The target is the bacterial E2/UBC family protein E.

Target sequence: MLSQVTQRQFERLRERYPSASLQSLPSGAGLLSIPEVPLPAGWSAARTAIHFLVPIGYPGPTPDCFWADQGLLLSSGVPPQASNVTNIPETSIVGRWFSWHVVDAHNNWNPNRDDLMTFVKIVLDRFRQPQ

Starting minibinder sequence: MTAIEREFERLLSEASHPEFRRFLREGLGIYKADAARNEKLKRRFARLKRRFRRFLEANPGSPGKLMTLMIRAYFLFRRTLYVVLNN

This is the structural model for those sequences.
């Protein structure tokens, strides 16, 4: 069962991303997905889906790492750094996993200030670095 | 057997890569040594998780099956550290 905190924060996120979805996984984690996210220059596509896990116990632990469409590459055709194609845990979805963490884009996560939309912004920060 | 212990054992039953297996055995060992009540063991587990992340990132060309197992392990380490050991 997803917590009330997770559900409220997701509802706010859907105001900006109406097509986003949140699915409860067998472990109790959530799978948050946003289709058709626009990408800046430097990537092999103009848009990608993104997926990330809302961990059990959120907002204690933060989300960490994310997946884009499995075919997403740099515009040169080279795979992005610190990425690989994998299944998303507990799902049949295959995506391009990015090793990207809160500290890489946001030095001090504060659960009284930050929310699931904050992590979307952290993901978008990765895409501003087409490497 | 706890849910965490069961997940480590499942990964060990599927993994064949020697260094990956060493990470799994070390993590399971720290967890079973009652790390939830020992701050030194919690810090050791946190360091293990960081070492494993570096190992994961250093093996970008790993076969898809191995890579999927390593990603499962990474999230198991995170779950263990942040949800179970810190609670």
């Amino acid at each position: 069962m997803l917590s009330q905190v997770t559900q409220r924060q997701f509802e706010r996120l859907r105001e900006r991303y109406p097509s986003a979805s949140l699915q409860s996984l067998p472990s109790g984690a959530g799978l948050l997905s946003i289709p058709e996210v626009p990408l800046p220059a430097g990537w092999s596509a103009a848009r990608t889906a993104i997926h990330f896990l809302v961990p059990i116990g959120y907002p204690g632990p933060t989300p960490d790492c994310f997946w884009a469409d499995q075919g997403l590459l740099l515009s040169s055709g080279v795979p992005p750094q610190a990425s690989n194609v994998t299944n998303i845990p507990e799902t049949s979805i295959v995506g391009r996993w990015f090793s990207w963490h809160v500290v890489d884009a946001h030095n001090n996560w504060n659960p009284n200030r930050d929310d699931l939309m904050t992590f979307v912004k952290i993901v978008l920060d990765r895409f501003r670095q087409p490497q | 057997m706890t849910a965490i212990e069961r997940e480590f054992e499942r990964l060990l039953s599927e993994a064949s890569h020697p260094e990956f297996r060493r990470f799994l055995r070390e993590g399971l060992g720290i967890y079973k040594a009652d790390a939830a009540r020992n701050e030194k063991l919690k810090r050791r587990f946190a360091r293990l998780k960081r070492r494993f992340r570096r190992f994961l990132e250093a093996n970008p060309g790993s076969p898809g099956k191995l890579m999927t197992l390593m990603i499962r392990a990474y999230f198991l380490f995170r779950r263990t550290l942040y949800v179970v050991l810190n609670n």

All structures and binding outcomes described here are computed predictions, not measurements.

## Variant 1: Arg53Leu and Glu57Val

Is changing the binder by Arg53Leu and Glu57Val harmful or helpful to the complex with the target?

Prediction: Very harmful. In the starting design, these helix 3 residues hold neighbouring parts of a target loop: Arg53 rests against His101, and Glu57 hydrogen-bonds to Ser99. With leucine and valine in their place, the binder cannot be reliably positioned on the target. Losing both polar groups probably removes an anchor, though the blame cannot be divided between the changes. The starting design is kept.

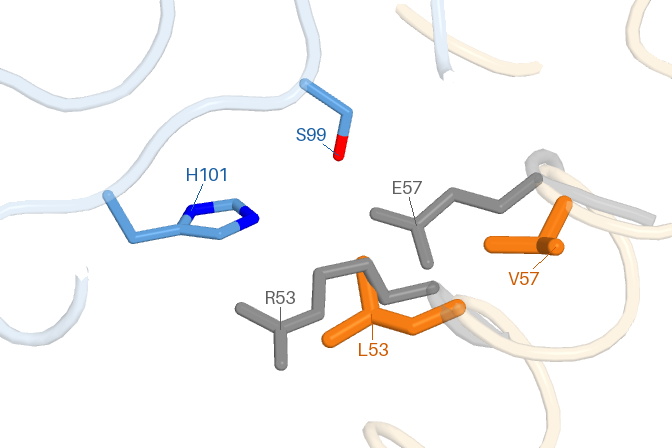
Arg53Leu and Glu57Val are overlaid on the starting design's pose, with old side chains in gray, new ones in orange, and target Ser99 and His101 in blue. Each close-up shows one of several predicted models, with close polar atoms joined by dashes; some don't hold up in repeat predictions, and the text doesn't count them.

## Variant 2: Glu57Asp and Gly64Gln

Does binding get worse or better with Glu57Asp and Gly64Gln?

Prediction: Much better, most likely. The shorter Asp57 keeps the negative charge and the hydrogen bond to target Ser99, and adds one to His101. On helix 4, Gln64 meets target Val85, where glycine had no lasting contact. Binder Pro60, Arg72 and Arg79 also gain contacts with target Ala82, Pro89 and Ser27, respectively, although Arg78 loses its packing and salt bridge with target Asp64. Either change could be responsible, and both are carried forward.

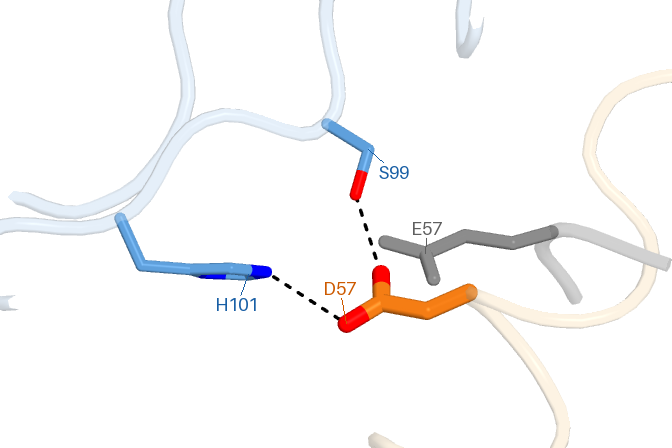
Glu57Asp is shown with target Ser99 and His101.

## Variant 3: Phe75Val and Arg79Trp

Would one expect a variant with Phe75Val and Arg79Trp to bind less well than the best design so far?

Prediction: Yes, weaker binding is expected. On helix 4, Phe75 lies against a hydrophobic target patch of Leu53, Trp67 and Pro89, whereas valine only grazes Leu53 and Pro89. Trp79 keeps arginine's contact with target Ile56 but not with Ser27. Either loss may matter, and the return of binder Arg78's salt bridge to target Asp64 does not compensate. Neither change is kept.

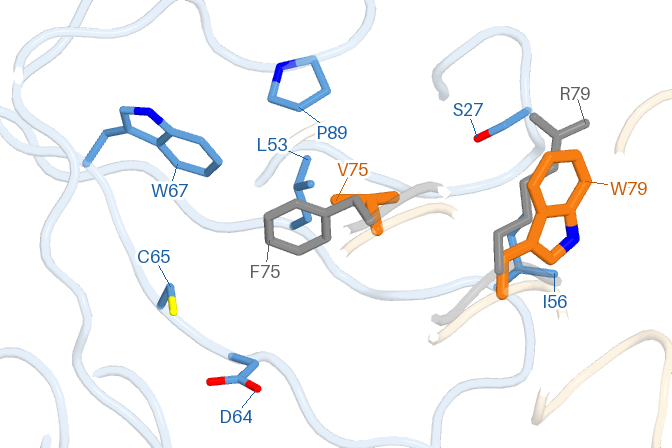
Phe75Val and Arg79Trp are shown with target Ser27, Leu53, Ile56, Trp67 and Pro89.

## Variant 4: Phe75Met

Does Phe75Met harm or help the complex?

Prediction: It harms it. Methionine still reaches target Leu53 but gives up Trp67 and Pro89, and binder Arg79 and Tyr82 lose touch with target Ser27 and Ile56, respectively. Hydrophobicity alone seems insufficient here: a broad, rigid ring probably covers the patch better than a flexible chain. Phe75 stays.

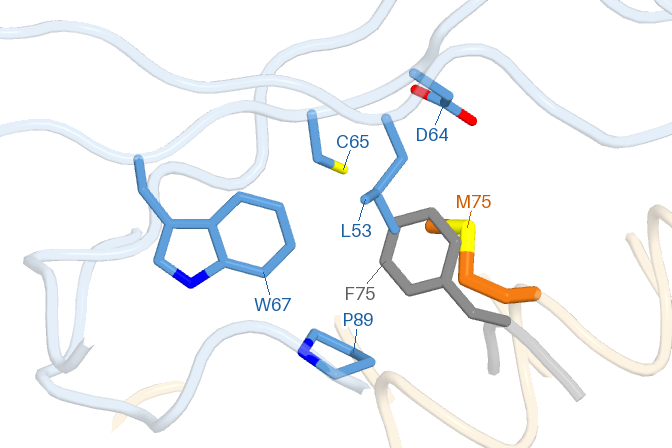
Phe75Met is shown with target Leu53, Trp67 and Pro89.

## Variant 5: Pro60Ser and Arg78Tyr

Is binding worse or better with Pro60Ser and Arg78Tyr?

Prediction: Much worse, most likely. In the binder loop before helix 4, serine preserves proline's contact with target Ala82 and its backbone hydrogen bond to Asn84. On helix 4, Tyr78 trades arginine's hydrogen bond to the target's Thr62 backbone for one to Asp64, and leans against Pro61 and Asp64. That trade may be poor, or the loop may miss proline's rigidity. Both changes are dropped.

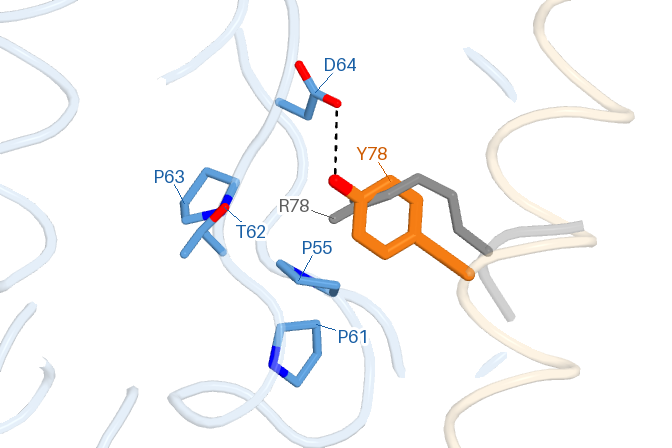
Arg78Tyr is shown with target Pro61, Thr62 and Asp64.

## Variant 6: Asp34Gly

Would one anticipate weaker binding from Asp34Gly than from the best design so far?

Prediction: No, one would anticipate better binding. Position 34 sits in a binder loop and makes no consistent contact with the target before or after the change. At the interface, binder Met67 loses its contact with target Thr86, so the contacts do not explain the improvement. Glycine may let the loop turn more comfortably. Asp34Gly is carried forward alongside Glu57Asp and Gly64Gln.

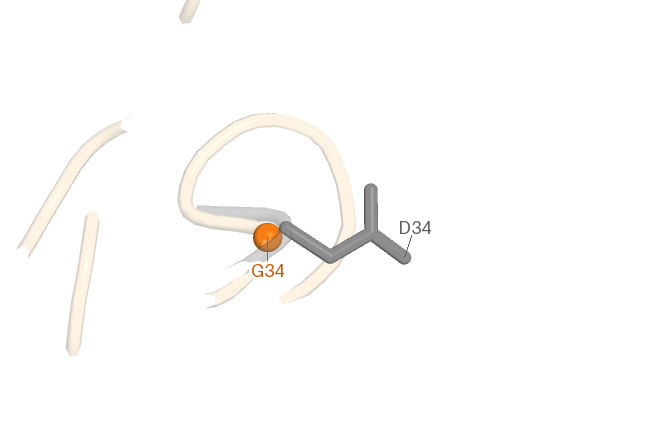
Asp34Gly is shown with no target residue near enough to draw.

## Variant 7: Gln64His and Arg79Tyr

Are Gln64His and Arg79Tyr together harmful or helpful?

Prediction: Harmful. Where Gln64 simply touched target Val85, histidine hydrogen-bonds to that residue's backbone and to Asn87, and lies against Thr86. Farther along helix 4, Tyr79 retains target Ile56 but loses Ser27, while binder Tyr82 comes away from target Ile56 and Gly57. Losses at this end of the helix may outweigh the new bonds at the other. Neither change is adopted.

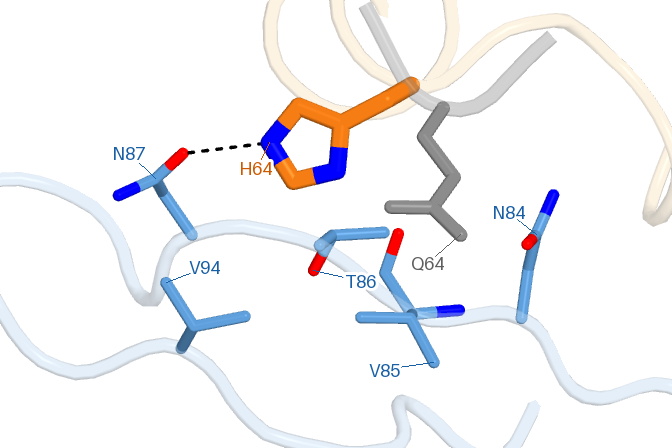
Gln64His is shown with target Val85, Thr86 and Asn87.

## Variant 8: Arg79Tyr

Does binding get worse or better with Arg79Tyr alone?

Prediction: Worse, most likely. Tyr79 again touches target Ile56 without reaching Ser27, and binder Tyr82 again loses target Ile56 and Gly57. This change is therefore enough to produce those losses without His64. Arginine's long, flexible chain may span the site while leaving room for Tyr82, one helical turn away. Arg79 is retained.

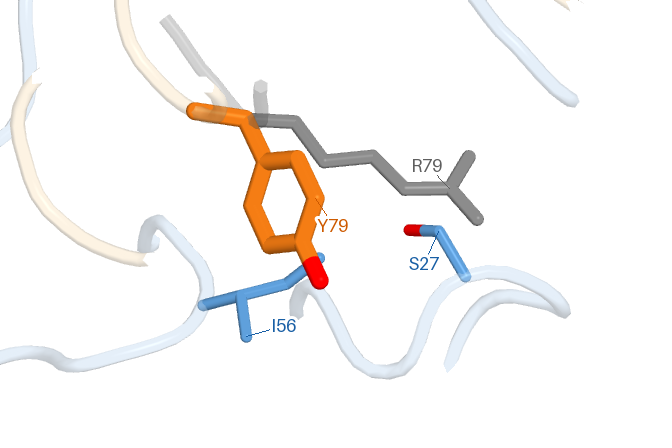
Arg79Tyr is shown with target Ser27 and Ile56.

## Variant 9: Phe75Val and Arg79Ile

Should a variant with Phe75Val and Arg79Ile bind less well than the best design so far?

Prediction: Yes, far weaker binding is expected. Phe75 covers target Leu53 and Trp67, but valine scarcely reaches even Leu53. Ile79 keeps target Ile56 and loses Ser27, and binder Tyr82 parts from target Ile56 and Gly57. Both replacements are shorter and branch close to the backbone, which could cost both reach and helix stability. They are set aside.

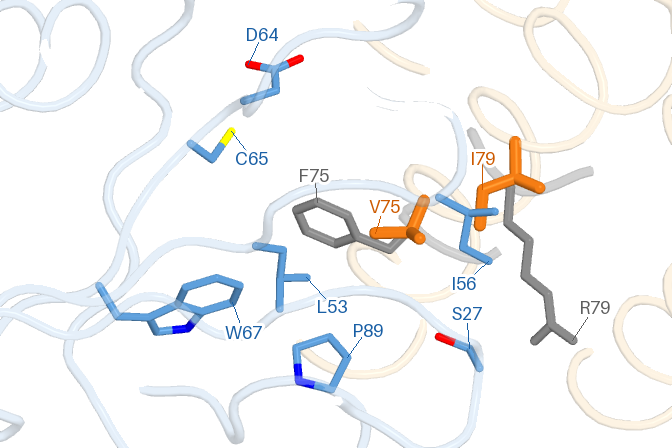
Phe75Val and Arg79Ile are shown with target Ser27, Leu53, Ile56 and Trp67.

## Variant 10: Ile71Phe and Arg79Leu

Do Ile71Phe and Arg79Leu harm or help the complex?

Prediction: They harm it greatly. Ile71, on helix 4, nestles among target Trp67, Thr86, Pro89 and Trp97, and phenylalanine exchanges the Thr86 contact for Cys65. Nearby, binder Thr68 loses its hydrogen bond to the target's Asn87 backbone, and Phe75 loses target Trp67. The larger ring may crowd its neighbours, but Leu79 also gives up target Ser27 while keeping Ile56, so the cause remains open. Neither change is kept.

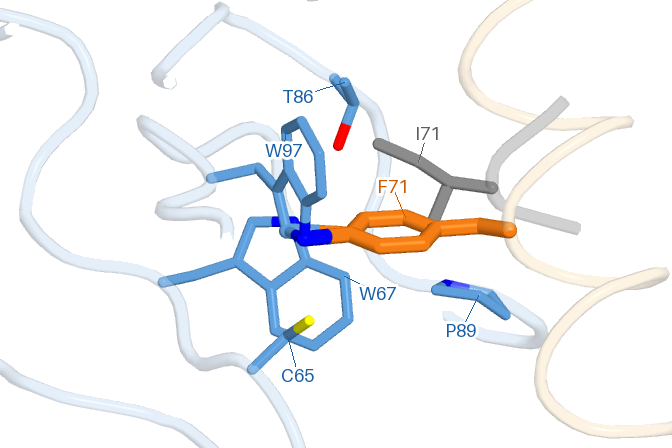
Ile71Phe is shown with target Cys65, Trp67, Thr86, Pro89 and Trp97.

## Variant 11: Arg78Lys

Is binding worse or better with Arg78Lys?

Prediction: Much worse, most likely. Lysine keeps the hydrogen bond to the target's Thr62 backbone and even adds packing and a salt bridge with Asp64. However, binder Phe75, Arg79 and Tyr82 lose target Trp67, Ser27 and Ile56, respectively, though Tyr82 picks up target Gly60. Positive charge alone appears insufficient, and arginine's broad, flat tip may seat helix 4 more favorably. Arg78 stays.

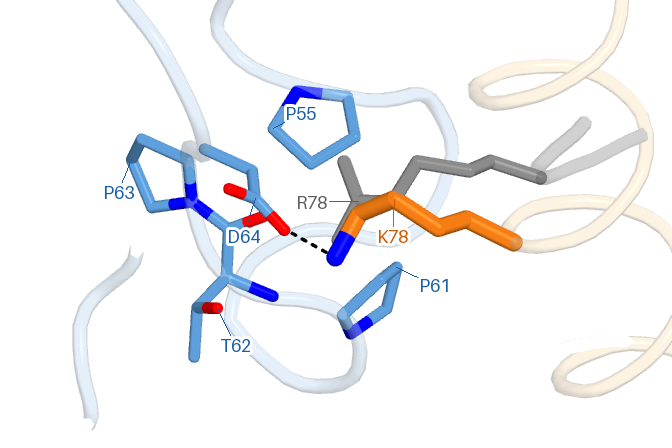
Arg78Lys is shown with target Pro61, Thr62 and Asp64.

## Variant 12: Gln64Ile and Arg79Lys

Would one expect Gln64Ile and Arg79Lys to weaken binding relative to the best design so far?

Prediction: Yes, much weaker binding is expected. Ile64 touches target Val85 as glutamine did, and Lys79 keeps target Ile56 but lacks arginine's contact with Ser27. So small a difference in contacts does not readily explain so large a drop, and neither change is tested alone. Both are discarded.

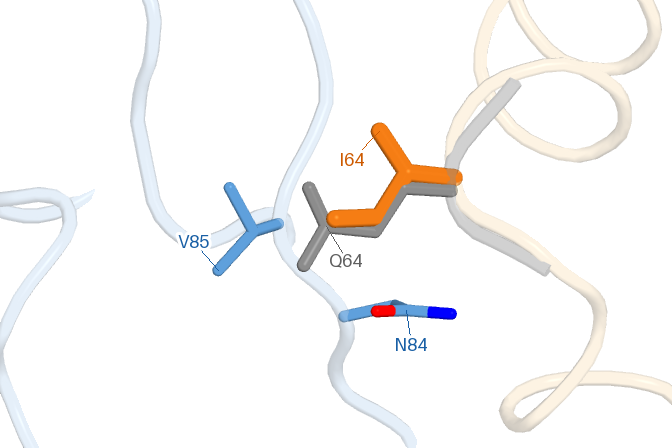
Gln64Ile is shown with target Asn84 and Val85.

## Variant 13: Tyr82Phe

Is Tyr82Phe harmful or helpful to the complex?

Prediction: Neither; it is roughly neutral. Near the end of helix 4, phenylalanine lies against target Ile56, Gly57 and Pro61, just as tyrosine does. This suggests that the ring does the work and the hydroxyl adds little. With no clear gain, the best design so far keeps Tyr82.

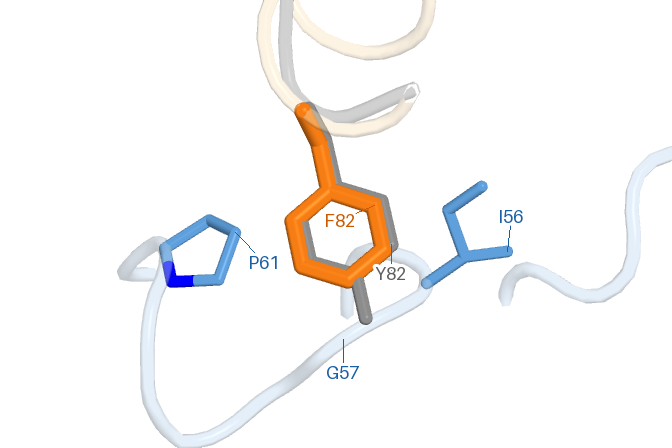
Tyr82Phe is shown with target Ile56, Gly57 and Pro61.

## Variant 14: Tyr82Arg

Does binding get worse or better with Tyr82Arg?

Prediction: Far worse, most likely. Arginine still meets target Gly57 and Pro61 but loses Ile56. Binder Asp57 also loses its hydrogen bond to target His101, and Arg79 its contact with target Ser27. A flexible, charged chain is probably a poor substitute for an aromatic ring on this largely nonpolar stretch of target loop. The change is dropped.

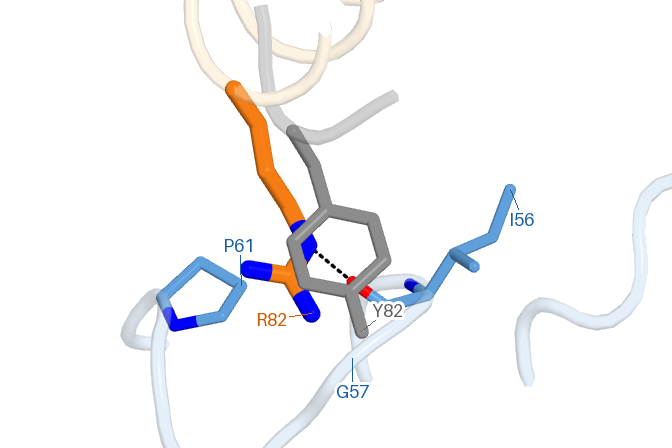
Tyr82Arg is shown with target Ile56, Gly57 and Pro61.

## Variant 15: Arg53Val

Would one anticipate weaker binding from Arg53Val than from the best design so far?

Prediction: Yes, far weaker binding is anticipated. Arg53 extends from helix 3 to lie against target His101, which the short valine only brushes. Reach probably matters, as may a flat guanidinium group beside the histidine ring. This is consistent with variant 1, where leucine occupied the position, albeit alongside a second change. Arg53 is retained.

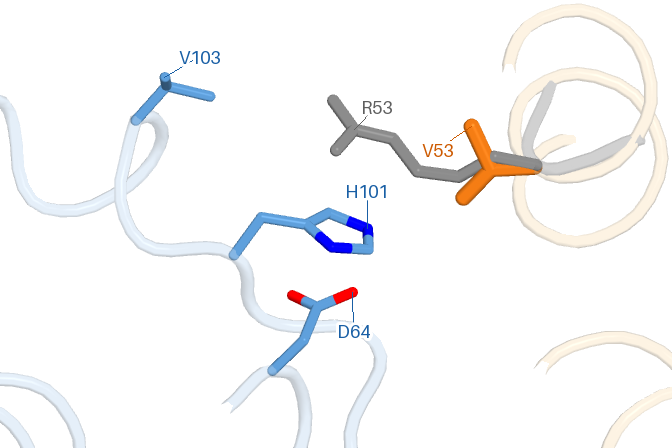
Arg53Val is shown with target Asp64, His101 and Val103.

## Variant 16: Tyr74Arg

Does Tyr74Arg harm or help the complex?

Prediction: It harms it greatly. On helix 4, tyrosine's hydrogen bond to target Asp64 gives way to a salt bridge. Meanwhile, binder Arg79 loses target Ser27, and Tyr82 loses target Ile56 and Gly57. The rigid ring may help position the helix in a way that a charge pair cannot. Tyr74 stays.

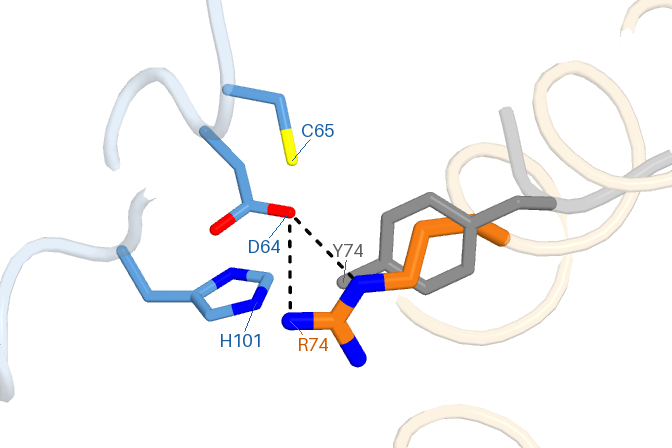
Tyr74Arg is shown with target Asp64, Cys65 and His101.

## What the target wants from a binder

The best design overall is variant 6, which carries Asp34Gly, Glu57Asp and Gly64Gln. Its interface is modelled with confidence, and it is predicted to bind far better than the starting design.

Final sequence: MTAIEREFERLLSEASHPEFRRFLREGLGIYKAGAARNEKLKRRFARLKRRFRRFLDANPGSPQKLMTLMIRAYFLFRRTLYVVLNN

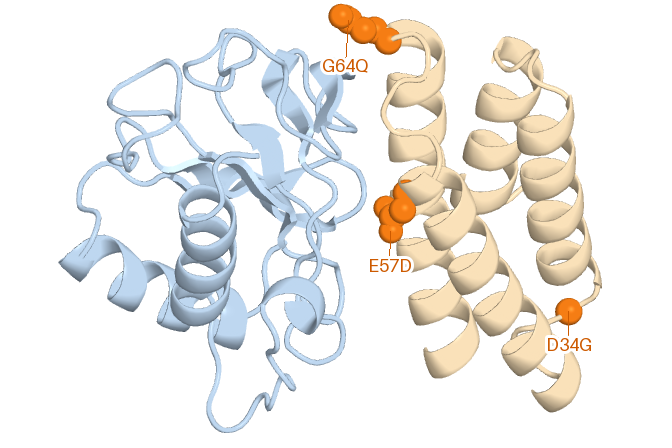
The final complex is shown with the target in pale blue, the binder in pale orange, and side chains that differ from the start as orange spheres.

The predictions favor a binder whose helix 4 carries most of the interface. Ile71 sits by target Trp67 and Trp97, and Phe75, preferred over methionine, covers target Leu53 and Trp67. Position 82 takes either tyrosine or phenylalanine against target Ile56, Gly57 and Pro61. Among the polar residues, Tyr74 bonds to target Asp64, Arg78 bonds to the target's Thr62 backbone, and Arg79 reaches target Ser27, which none of its replacements does.

On helix 3, the predictions favor a long arginine at 53 beside target His101. They also favor the pairing of a short, acidic Asp57, bonded to target Ser99 and His101, with Gln64 on helix 4 against target Val85. Away from the interface, glycine is preferred to aspartate at binder position 34.

The models argue against shrinking binder positions 53 or 75, replacing the rings at 74 or 82 with arginine, and giving up Arg78 or Arg79. A new salt bridge to target Asp64 is not enough reason to keep a change: every variant that gains one loses packing elsewhere and is predicted to bind less well.